The target is a MarR family transcriptional regulator from Alphaproteobacteria.

Target sequence: MQDGNRLSREVGRAARHFTRTLQIRLTQYGVSIGQWSFLRALWLEDGLSQRELSKRVGLTEPTTHSALQKLEDRGLITRRTMTGNNRRLHSFLTEEGKALKPVLEPLTLEVDEVAVRGLEPAQQVALQEALEAVIENLKADEAAAAERGLRVPPTRERE

Starting minibinder sequence: MDDSLFDLIMSLFLSMLRRVEEKAREEGDNELPSPIEKFFSADPDDDILAIIDEFFDVVFDLWDEFLGDDAD

This is the structural model for those sequences.
């Protein structure tokens, strides 16, 4: 094994190829990975404001507005005001946008199956367990930093 | 329901991206590079795989710039 930054570099390389592999499948449905990110946030919690969606995906509001406009133009969302705030638009899935969930959500599992092709079942289990353990170690380190009074950036990008 | 391998990999990558962002903020740089914004606004009809590749190239460059001392 190489020095300490090799793991992070390999994770980043894997993430690139997972992303590319997912995009190839999303293209069949006329969806980009960026648009998919917004749809996924709405499948989890519908009716989010542009600001809330911007924060969850980690984008500027103008970029979020542009992406939401494309989704609305395609009939996948509508945008309207919510009770108590008539100046702020919220995004809601249309029936077509909701119908994409069962079609697009399985694509990550397809990508997984492609990614582990040729690995023995024991290797696949070990890989998943190792990734889960690494994630838990990083979460623990973040929690320890917060207990020492260090400022920890908000984690609301993912629920 | 168990997380997919895709989600585990992306969760780790996003954790590393947050580390880069934190380091950049300590040095007073708060803006996201144009390729990151382009990644999220791209159309599927565009040269989308090239846009994805540029996004990851930029993130790796930032990782090396702010955290790359680990190589030695």
């Amino acid at each position: 094994m190489q020095d300490g930054n090799r793991l992070s570099r390999e994770v980043g390389r894997a993430a690139r190829h997972f992303t590319r592999t997912l995009q190839i499948r999303l293209t069949q449905y006329g969806v980009s990975i960026g648009q998919w990110s917004f749809l996924r946030a709405l499948w989890l919690e519908d009716g989010l404001s542009q600001r809330e969606l911007s924060k969850r995906v980690g984008l500027t509001e103008p970029t979020t507005h542009s992406a939401l406009q494309k989704l609305e133009d395609r009939g996948l969302i509508t945008r309207r005001t919510m009770t108590g705030n008539n100046r702020r638009l919220h995004s809601f899935l249309t029936e077509e946008g909701k119908a994409l969930k069962p079609v697009l959500e399985p694509l990550t599992l397809e990508v997984d199956e492609v990614a582990v092709r040729g690995l023995e079942p024991a290797q696949q289990v070990a890989l998943q367990e190792a990734l889960e353990a690494v994630i838990e170690n990083l979460k623990a380190d973040e929690a320890a930093a917060a207990e020492r009074g260090l400022r920890v950036p908000p984690t609301r990008e993912r629920e | 329901m168990d997380d997919s391998l895709f989600d585990l990999i992306m969760s780790l990558f996003l954790s590393m991206l947050r580390r880069v962002e934190e380091k950049a903020r300590e040095e007073g740089d708060n803006e996201l590079p144009s390729p990151i914004e382009k990644f999220f606004s791209a159309d599927p009809d565009d040269d989308i795989l090239a846009i994805i590749d540029e996004f990851f190239d930029v993130v790796f460059d930032l990782w090396d710039e702010f955290l790359g001392d680990d190589a030695d």

Every structure and binding outcome described here was predicted by computer, and none was measured.

The first design made the swaps L12A and I52V. Binder Leu12, in helix 1, had rested against target Val11, Val134 and Ile135, and Ile52, in helix 3, against target Thr19 and Gln23. The variant was predicted to be a weaker binder than the starting sequence, which remained the baseline. Ala12 only grazed Val11, and Val52 kept Thr19 alone. Shorter side chains probably left hydrophobic surface uncovered, though the cost could not be assigned to either swap.

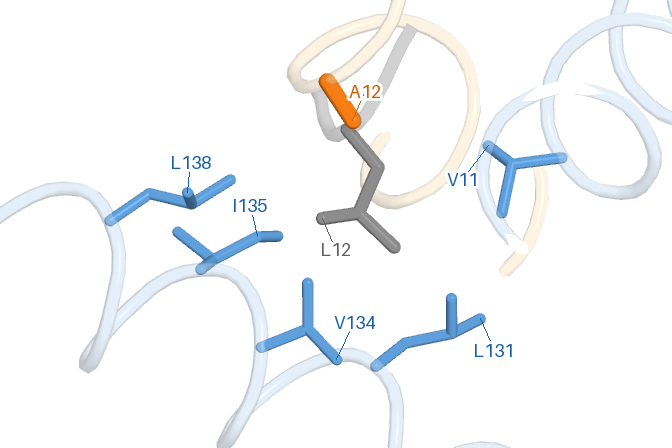
L12A beside target Val11, Val134 and Ile135, with the old side chain gray, the new one orange and target residues blue. The close-ups each come from a single predicted structure, whose polar contacts are dashed; the text goes by what most predictions agree on, which may be fewer bonds.

The second design combined L12M, D53E and D70S. Besides Leu12, it changed the binder's helix 3 Asp53, salt-bridged to target Arg16 and Arg20, and its loop residue Asp70, which had no stable partner. The predicted outcome against the baseline was a loss. Met12 kept leucine's neighbors and added target Leu131, Glu53 kept the bridges, and Ser70 stayed free. These contacts did not explain the decline.

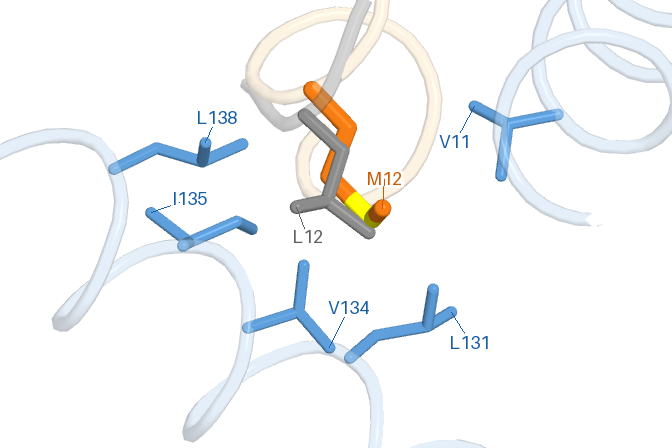
L12M among target Val11, Leu131, Val134 and Ile135.

Next came L5E, S11M and F60D. In binder helix 1, Leu5 had lain against target Phe18, Asp112 and Leu127, its backbone hydrogen-bonded to Asp112, while Ser11 had skimmed target Ile135. Phe60 in helix 3 had covered target Gly12. Set against the baseline, computed binding was inferior. Glu5 met target Val116 and Leu127 but lost Phe18 and Asp112, Met11 settled on Ile135, and Asp60 disengaged. A carboxylate probably suited neither the hydrophobic Phe18 nor the like-charged Asp112.

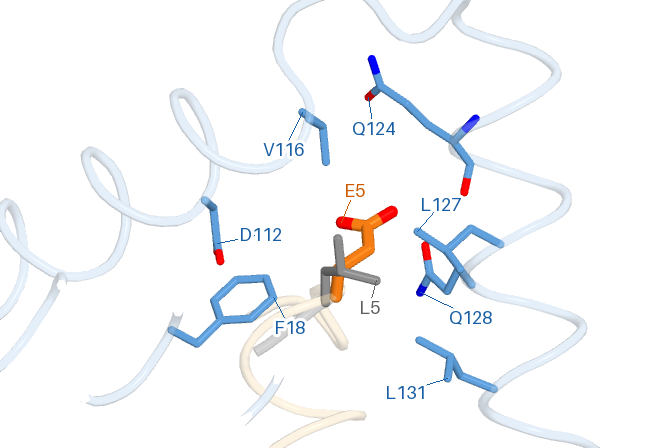
L5E with target Phe18, Asp112, Val116 and Leu127.

The fourth design carried L14N, K23A and F40Y. The binder's Leu14 and Lys23, in helix 1, had made no lasting contact, while Phe40, in helix 2, had leaned on target Leu59. The combination was worth a look, because it improved predicted binding. Tyr40 reached target Val57 as well as Leu59, Asn14 brushed target Glu159, and Ala23 stayed clear. Binder Arg18 also formed a salt bridge with target Glu142. Broader aromatic packing may have helped, although tyrosine was not tested alone. All three swaps entered the baseline.

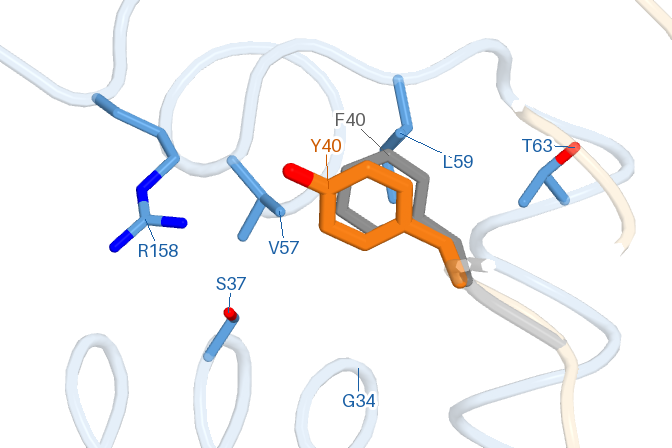
F40Y near target Gly34, Val57 and Leu59.

M10N, R19Q and E22L followed, all in binder helix 1. Met10 had sat against target Ala15 and Glu22 against target Pro153, while Arg19 had no regular partner. With these swaps, recognition of the target was expected to deteriorate from the new baseline. Asn10 made only glancing contact with target Ala15 and Thr19, as did Leu22 with target Arg151 and Pro153, and Gln19 remained unengaged. A short polar amide was plausibly a poor replacement for methionine over alanine's methyl group.

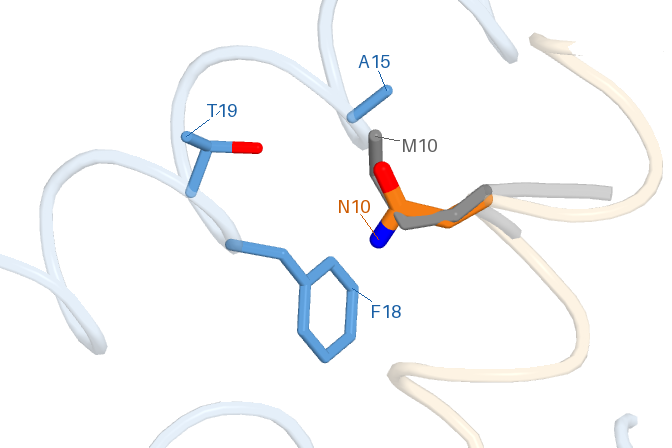
M10N facing target Ala15, Phe18 and Thr19.

The sixth design paired R19Q, at that unengaged position, with F56H in helix 3, where binder Phe56 had spanned target Ala15, Arg16 and Thr19. The target was predicted to find it a looser partner than the baseline. His56 kept the same neighbors and Gln19 gained none, while binder Arg18 lost its bridge to target Glu142. The smaller, more polar ring may have covered this helical surface less well.

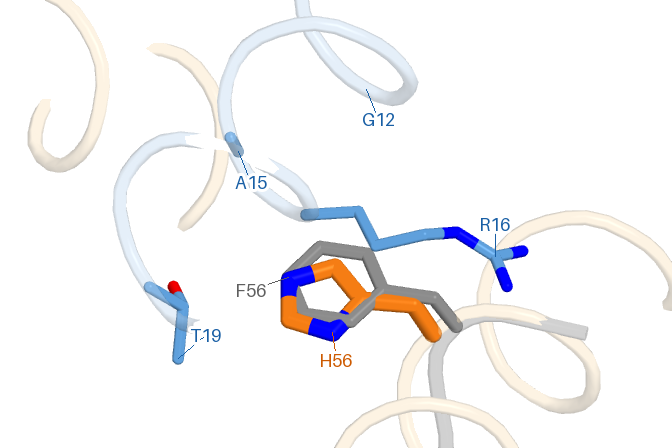
F56H over target Ala15, Arg16 and Thr19.

E22L was then joined by S41T. Binder Glu22 had touched target Pro153, and Ser41, in helix 2, had lightly met target Thr63, Ser66 and Lys70. This variant was modelled as a weaker binder than the baseline. Leu22 stayed on Pro153 and Thr41 pressed against Ser66, leaving no evident cause in the contacts.

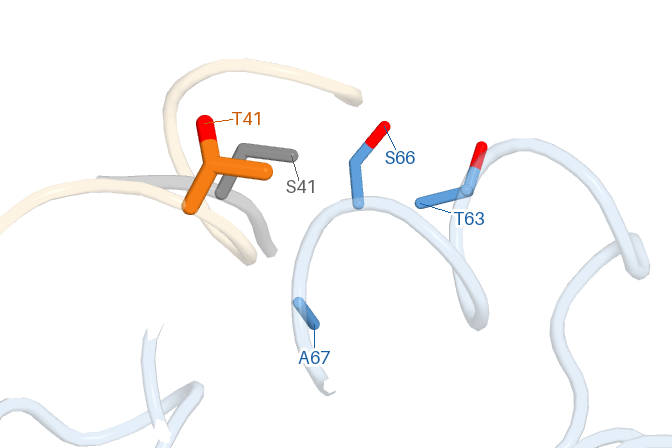
S41T alongside target Thr63, Ser66 and Ala67.

The eighth design introduced L8V, S11K and W63L. Binder Leu8, in helix 1, had nestled among target Gln128, Leu131, Glu132 and Ile135. Ser11 had grazed target Ile135 and Glu159, and Trp63, in helix 3, had covered target Ser8. Relative to the baseline, the computed result was a large loss. Val8 fell short of Ile135, neither Lys11 nor Leu63 held the target, and binder Arg18 lost its bridge. Giving up packing on helices 1 and 3 together may account for the size of the drop.

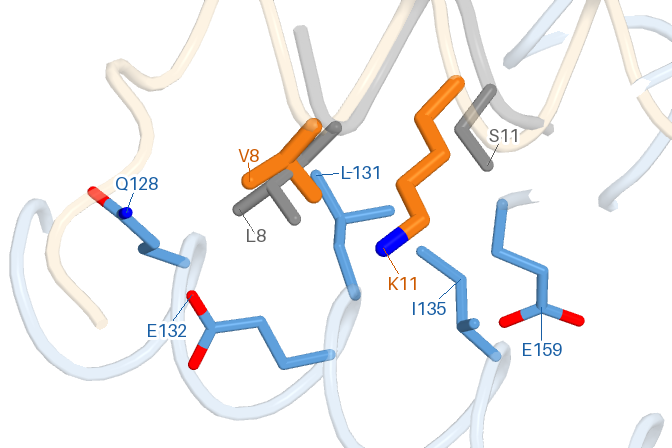
L8V and S11K with target Gln128, Leu131, Glu132, Ile135 and Glu159.

Another design brought together L5V, L17F and F56L. Binder Leu5 had occupied the site at target Phe18, Asp112 and Leu127, Leu17 in helix 1 had brushed target Arg156, and Phe56 had lain across target Ala15, Arg16 and Thr19. Its predicted binding was far inferior to the baseline's. Val5 retained only Phe18 and the backbone bond to Asp112, and Leu56 only Arg16. Phe17 found target Leu59, apparently too little to offset the reduced coverage.

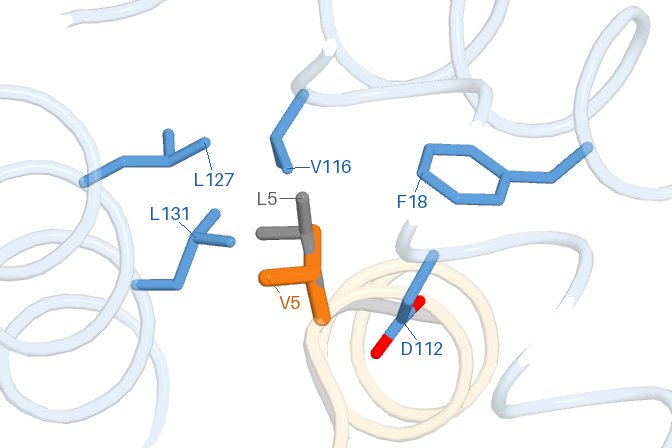
L5V beside target Phe18, Asp112 and Leu127.

The tenth design made P44S and W63E. Binder Pro44, in the loop between helices 2 and 3, had rested on target Gly30 and Val31, and Trp63 on target Ser8. The pair merited attention, because it impaired modelled binding relative to the baseline. Ser44 kept Gly30, lost Val31 and hydrogen-bonded to target Arg74, while Glu63 hydrogen-bonded to Ser8. Such bonds compete with water and may not have repaid the lost packing.

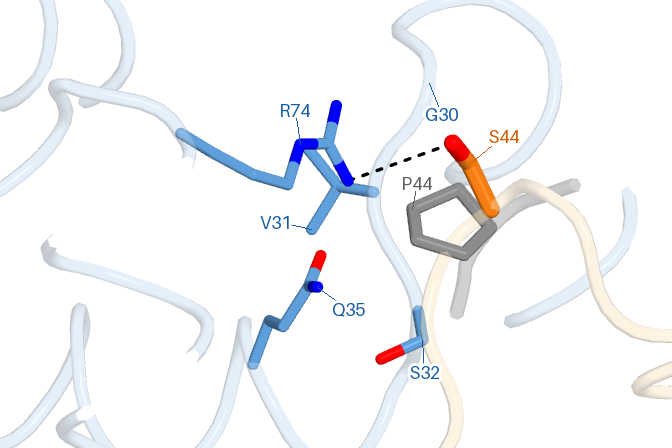
P44S near target Gly30, Val31 and Arg74.

I9V, E21N and E22N all altered binder helix 1. Ile9 had fitted against target Ala14, Ala15, Phe18 and Leu131, Glu21 had formed a salt bridge with target Arg156, and Glu22 had met target Pro153. Recognition was predicted to deteriorate if these swaps were made in the baseline. Val9 no longer reached Leu131 and Asn21 lost the bridge, while Asn22 stayed on Pro153. Either the shortened side chain or the missing charge could have mattered.

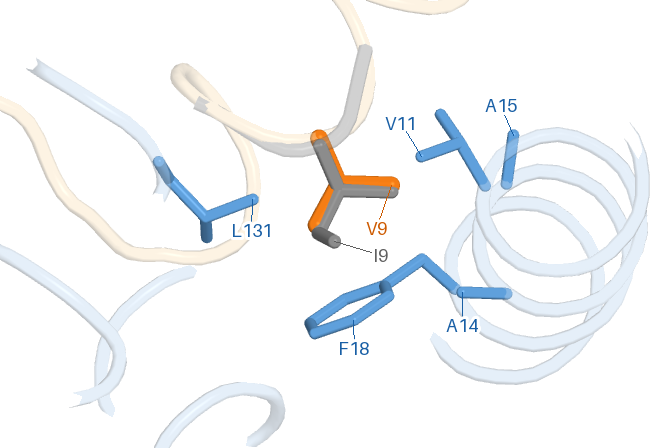
I9V among target Ala14, Ala15, Phe18 and Leu131.

The twelfth design changed the same helix with D7E, L17V and E21W. Binder Asp7 had paired with target Arg40, and Glu21 with target Arg156, which Leu17 also skimmed. In the prediction, the target found this a looser partner than the baseline. Glu7 preserved its salt bridge, but Val17 lost contact and Trp21 merely brushed target Gly58. Losing Arg156 was again a possible cause.

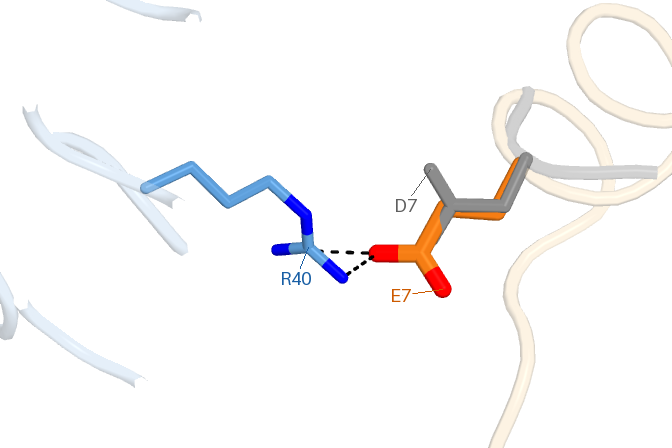
D7E opposite target Arg40.

L8K and F13Y came next, also in helix 1. Binder Leu8 had lain along the target helix from Gln128 to Ile135, and Phe13 over target Gly12 and Ala15. The variant was computed to bind more weakly than the baseline. Lys8 kept target Leu131, Glu132 and Ile135 but lost Gln128, and Tyr13 matched phenylalanine's contacts. Binder Asp3 also lost its backbone bond to Gln128. Lysine formed no salt bridge with Glu132, so its charge may have sat uncompensated beside hydrophobic residues.

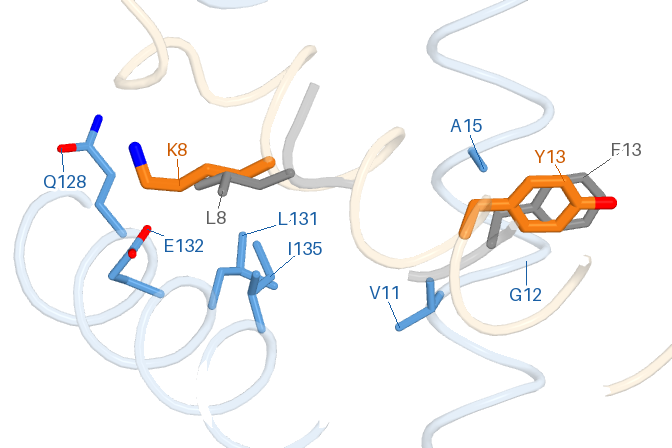
L8K and F13Y with target Gly12, Ala15, Gln128, Leu131, Glu132 and Ile135.

The fourteenth design combined D43E and F56M. The binder's loop residue Asp43 had been salt-bridged to target Lys70, and Phe56 had covered target Ala15, Arg16 and Thr19. With the baseline as the comparison, the predicted outcome was a loss. Glu43 switched to target Arg74, and Met56 let go of Ala15. As with histidine and leucine, the result was consistent with a preference for a broad, nonpolar ring at position 56.

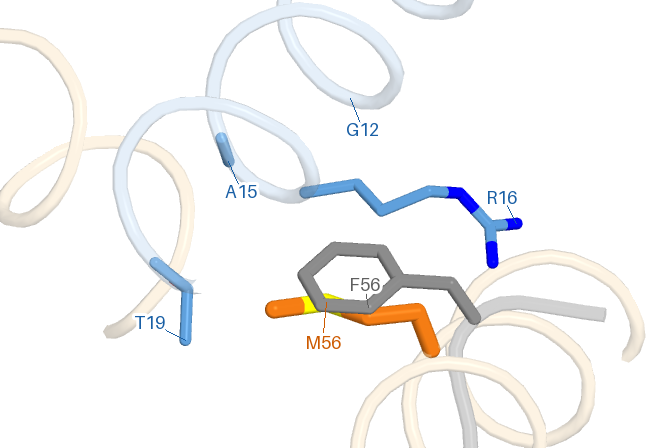
F56M against target Ala15, Arg16 and Thr19.

L8N was then paired with L49K. Binder Leu8 had contacted target Gln128, Leu131, Glu132 and Ile135, while Leu49, in helix 3, had lain against target Arg20, Gln23 and Ile24. Compared with the baseline, modelled binding proved inferior. Asn8 retained only Leu131 and Ile135, and Lys49 had no persistent partner. Asparagine probably offered too little nonpolar surface, and Arg20 may have repelled the lysine.

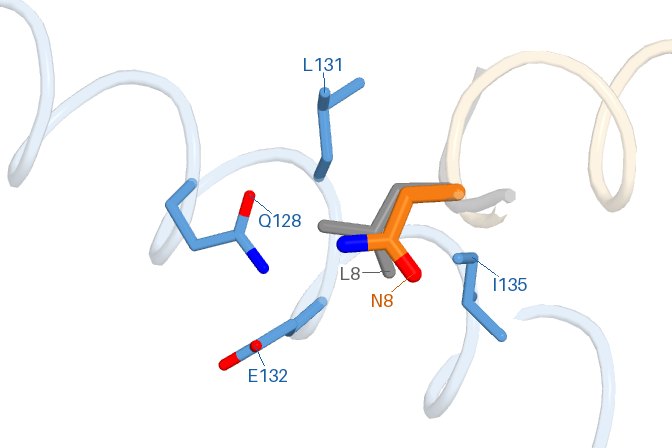
L8N beside target Gln128, Leu131, Glu132 and Ile135.

The sixteenth design held L8Q, I48N and F60Y. Along with Leu8, it replaced the binder's helix 3 residues Ile48, which had touched target Gln23, and Phe60, which had touched target Arg9 and Gly12. It was worth examining, because predicted binding fell below the baseline's. Gln8 kept target Leu131 and Ile135 and hydrogen-bonded to the backbone of target Gln128. Asn48 stayed on Gln23, and Tyr60 added bonds to the backbone of target Gly12 and Arg13. Stripping water from these polar groups may have cost more than the bonds returned.

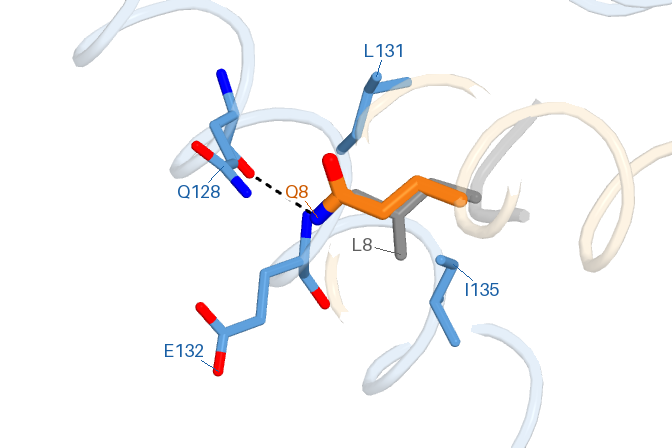
L8Q along target Gln128, Leu131, Glu132 and Ile135.

The seventeenth design made two loop swaps, P44A and D69G. Binder Pro44 had sat on target Gly30 and Val31, and Asp69 had no stable contact. With both made, recognition of the target was expected to improve on the baseline. Ala44 kept Gly30 and, unlike the earlier serine, Val31, while Gly69 grazed target Met1. Binder Asp43 gained a hydrogen bond to target Gln35, and Arg18 lost its bridge to target Glu142, suggesting that bridge was dispensable. Removing proline may have let the loop settle, though neither swap was isolated. Both were kept.

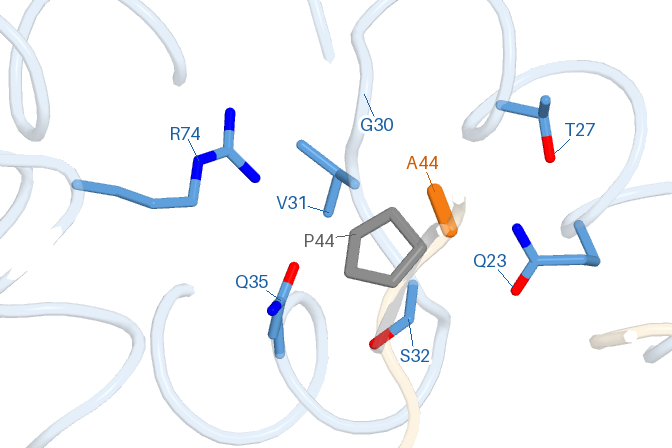
P44A near target Gly30, Val31, Ser32 and Gln35.

That design was the best overall. It carried L14N, K23A, F40Y, P44A and D69G, had a confidently modelled interface, and was predicted to bind far better than the start.

Final sequence: MDDSLFDLIMSLFNSMLRRVEEAAREEGDNELPSPIEKFYSADADDDILAIIDEFFDVVFDLWDEFLGGDAD

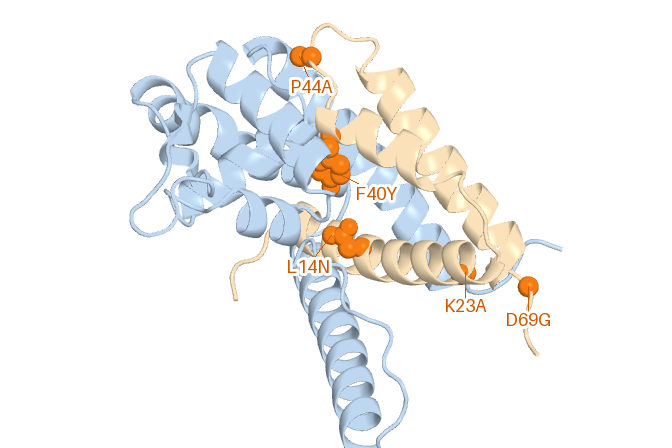
The final complex, with the target pale blue, the binder pale orange and side chains that differ from the start as orange spheres.

For this target, the predictions favor a binder whose helix 1 presents full-sized hydrophobic side chains. Leu5, Leu8, Ile9, Met10 and Leu12 covered the surface around target Val11, Ala15, Phe18, Leu127, Leu131 and Ile135. Binder Phe6, never varied, sat among target Phe18, Leu22, Trp36 and Thr108. On helix 3, they favor nonpolar Ile48, Leu49 and Ile52 near target Gln23, phenylalanine at 56, and aromatic Phe60 and Trp63 toward target Gly12 and Ser8. Acidic residues complemented the target's arginines, with binder Asp7 meeting Arg40, Asp53 meeting Arg16 and Arg20, and Asp57 meeting Arg16. The favored designs also placed Tyr40 against target Val57 and Leu59, and the best put a small, nonpolar Ala44 against target Gly30 and Val31.

The predictions disfavor shortening the hydrophobic anchors or making them polar or charged, particularly at binder positions 5, 8 and 56, and trading packing for hydrogen bonds did not pay. Because every design changed several residues, these preferences remain inferences, best supported at positions 8 and 56, where several different replacements each accompanied weaker predicted binding.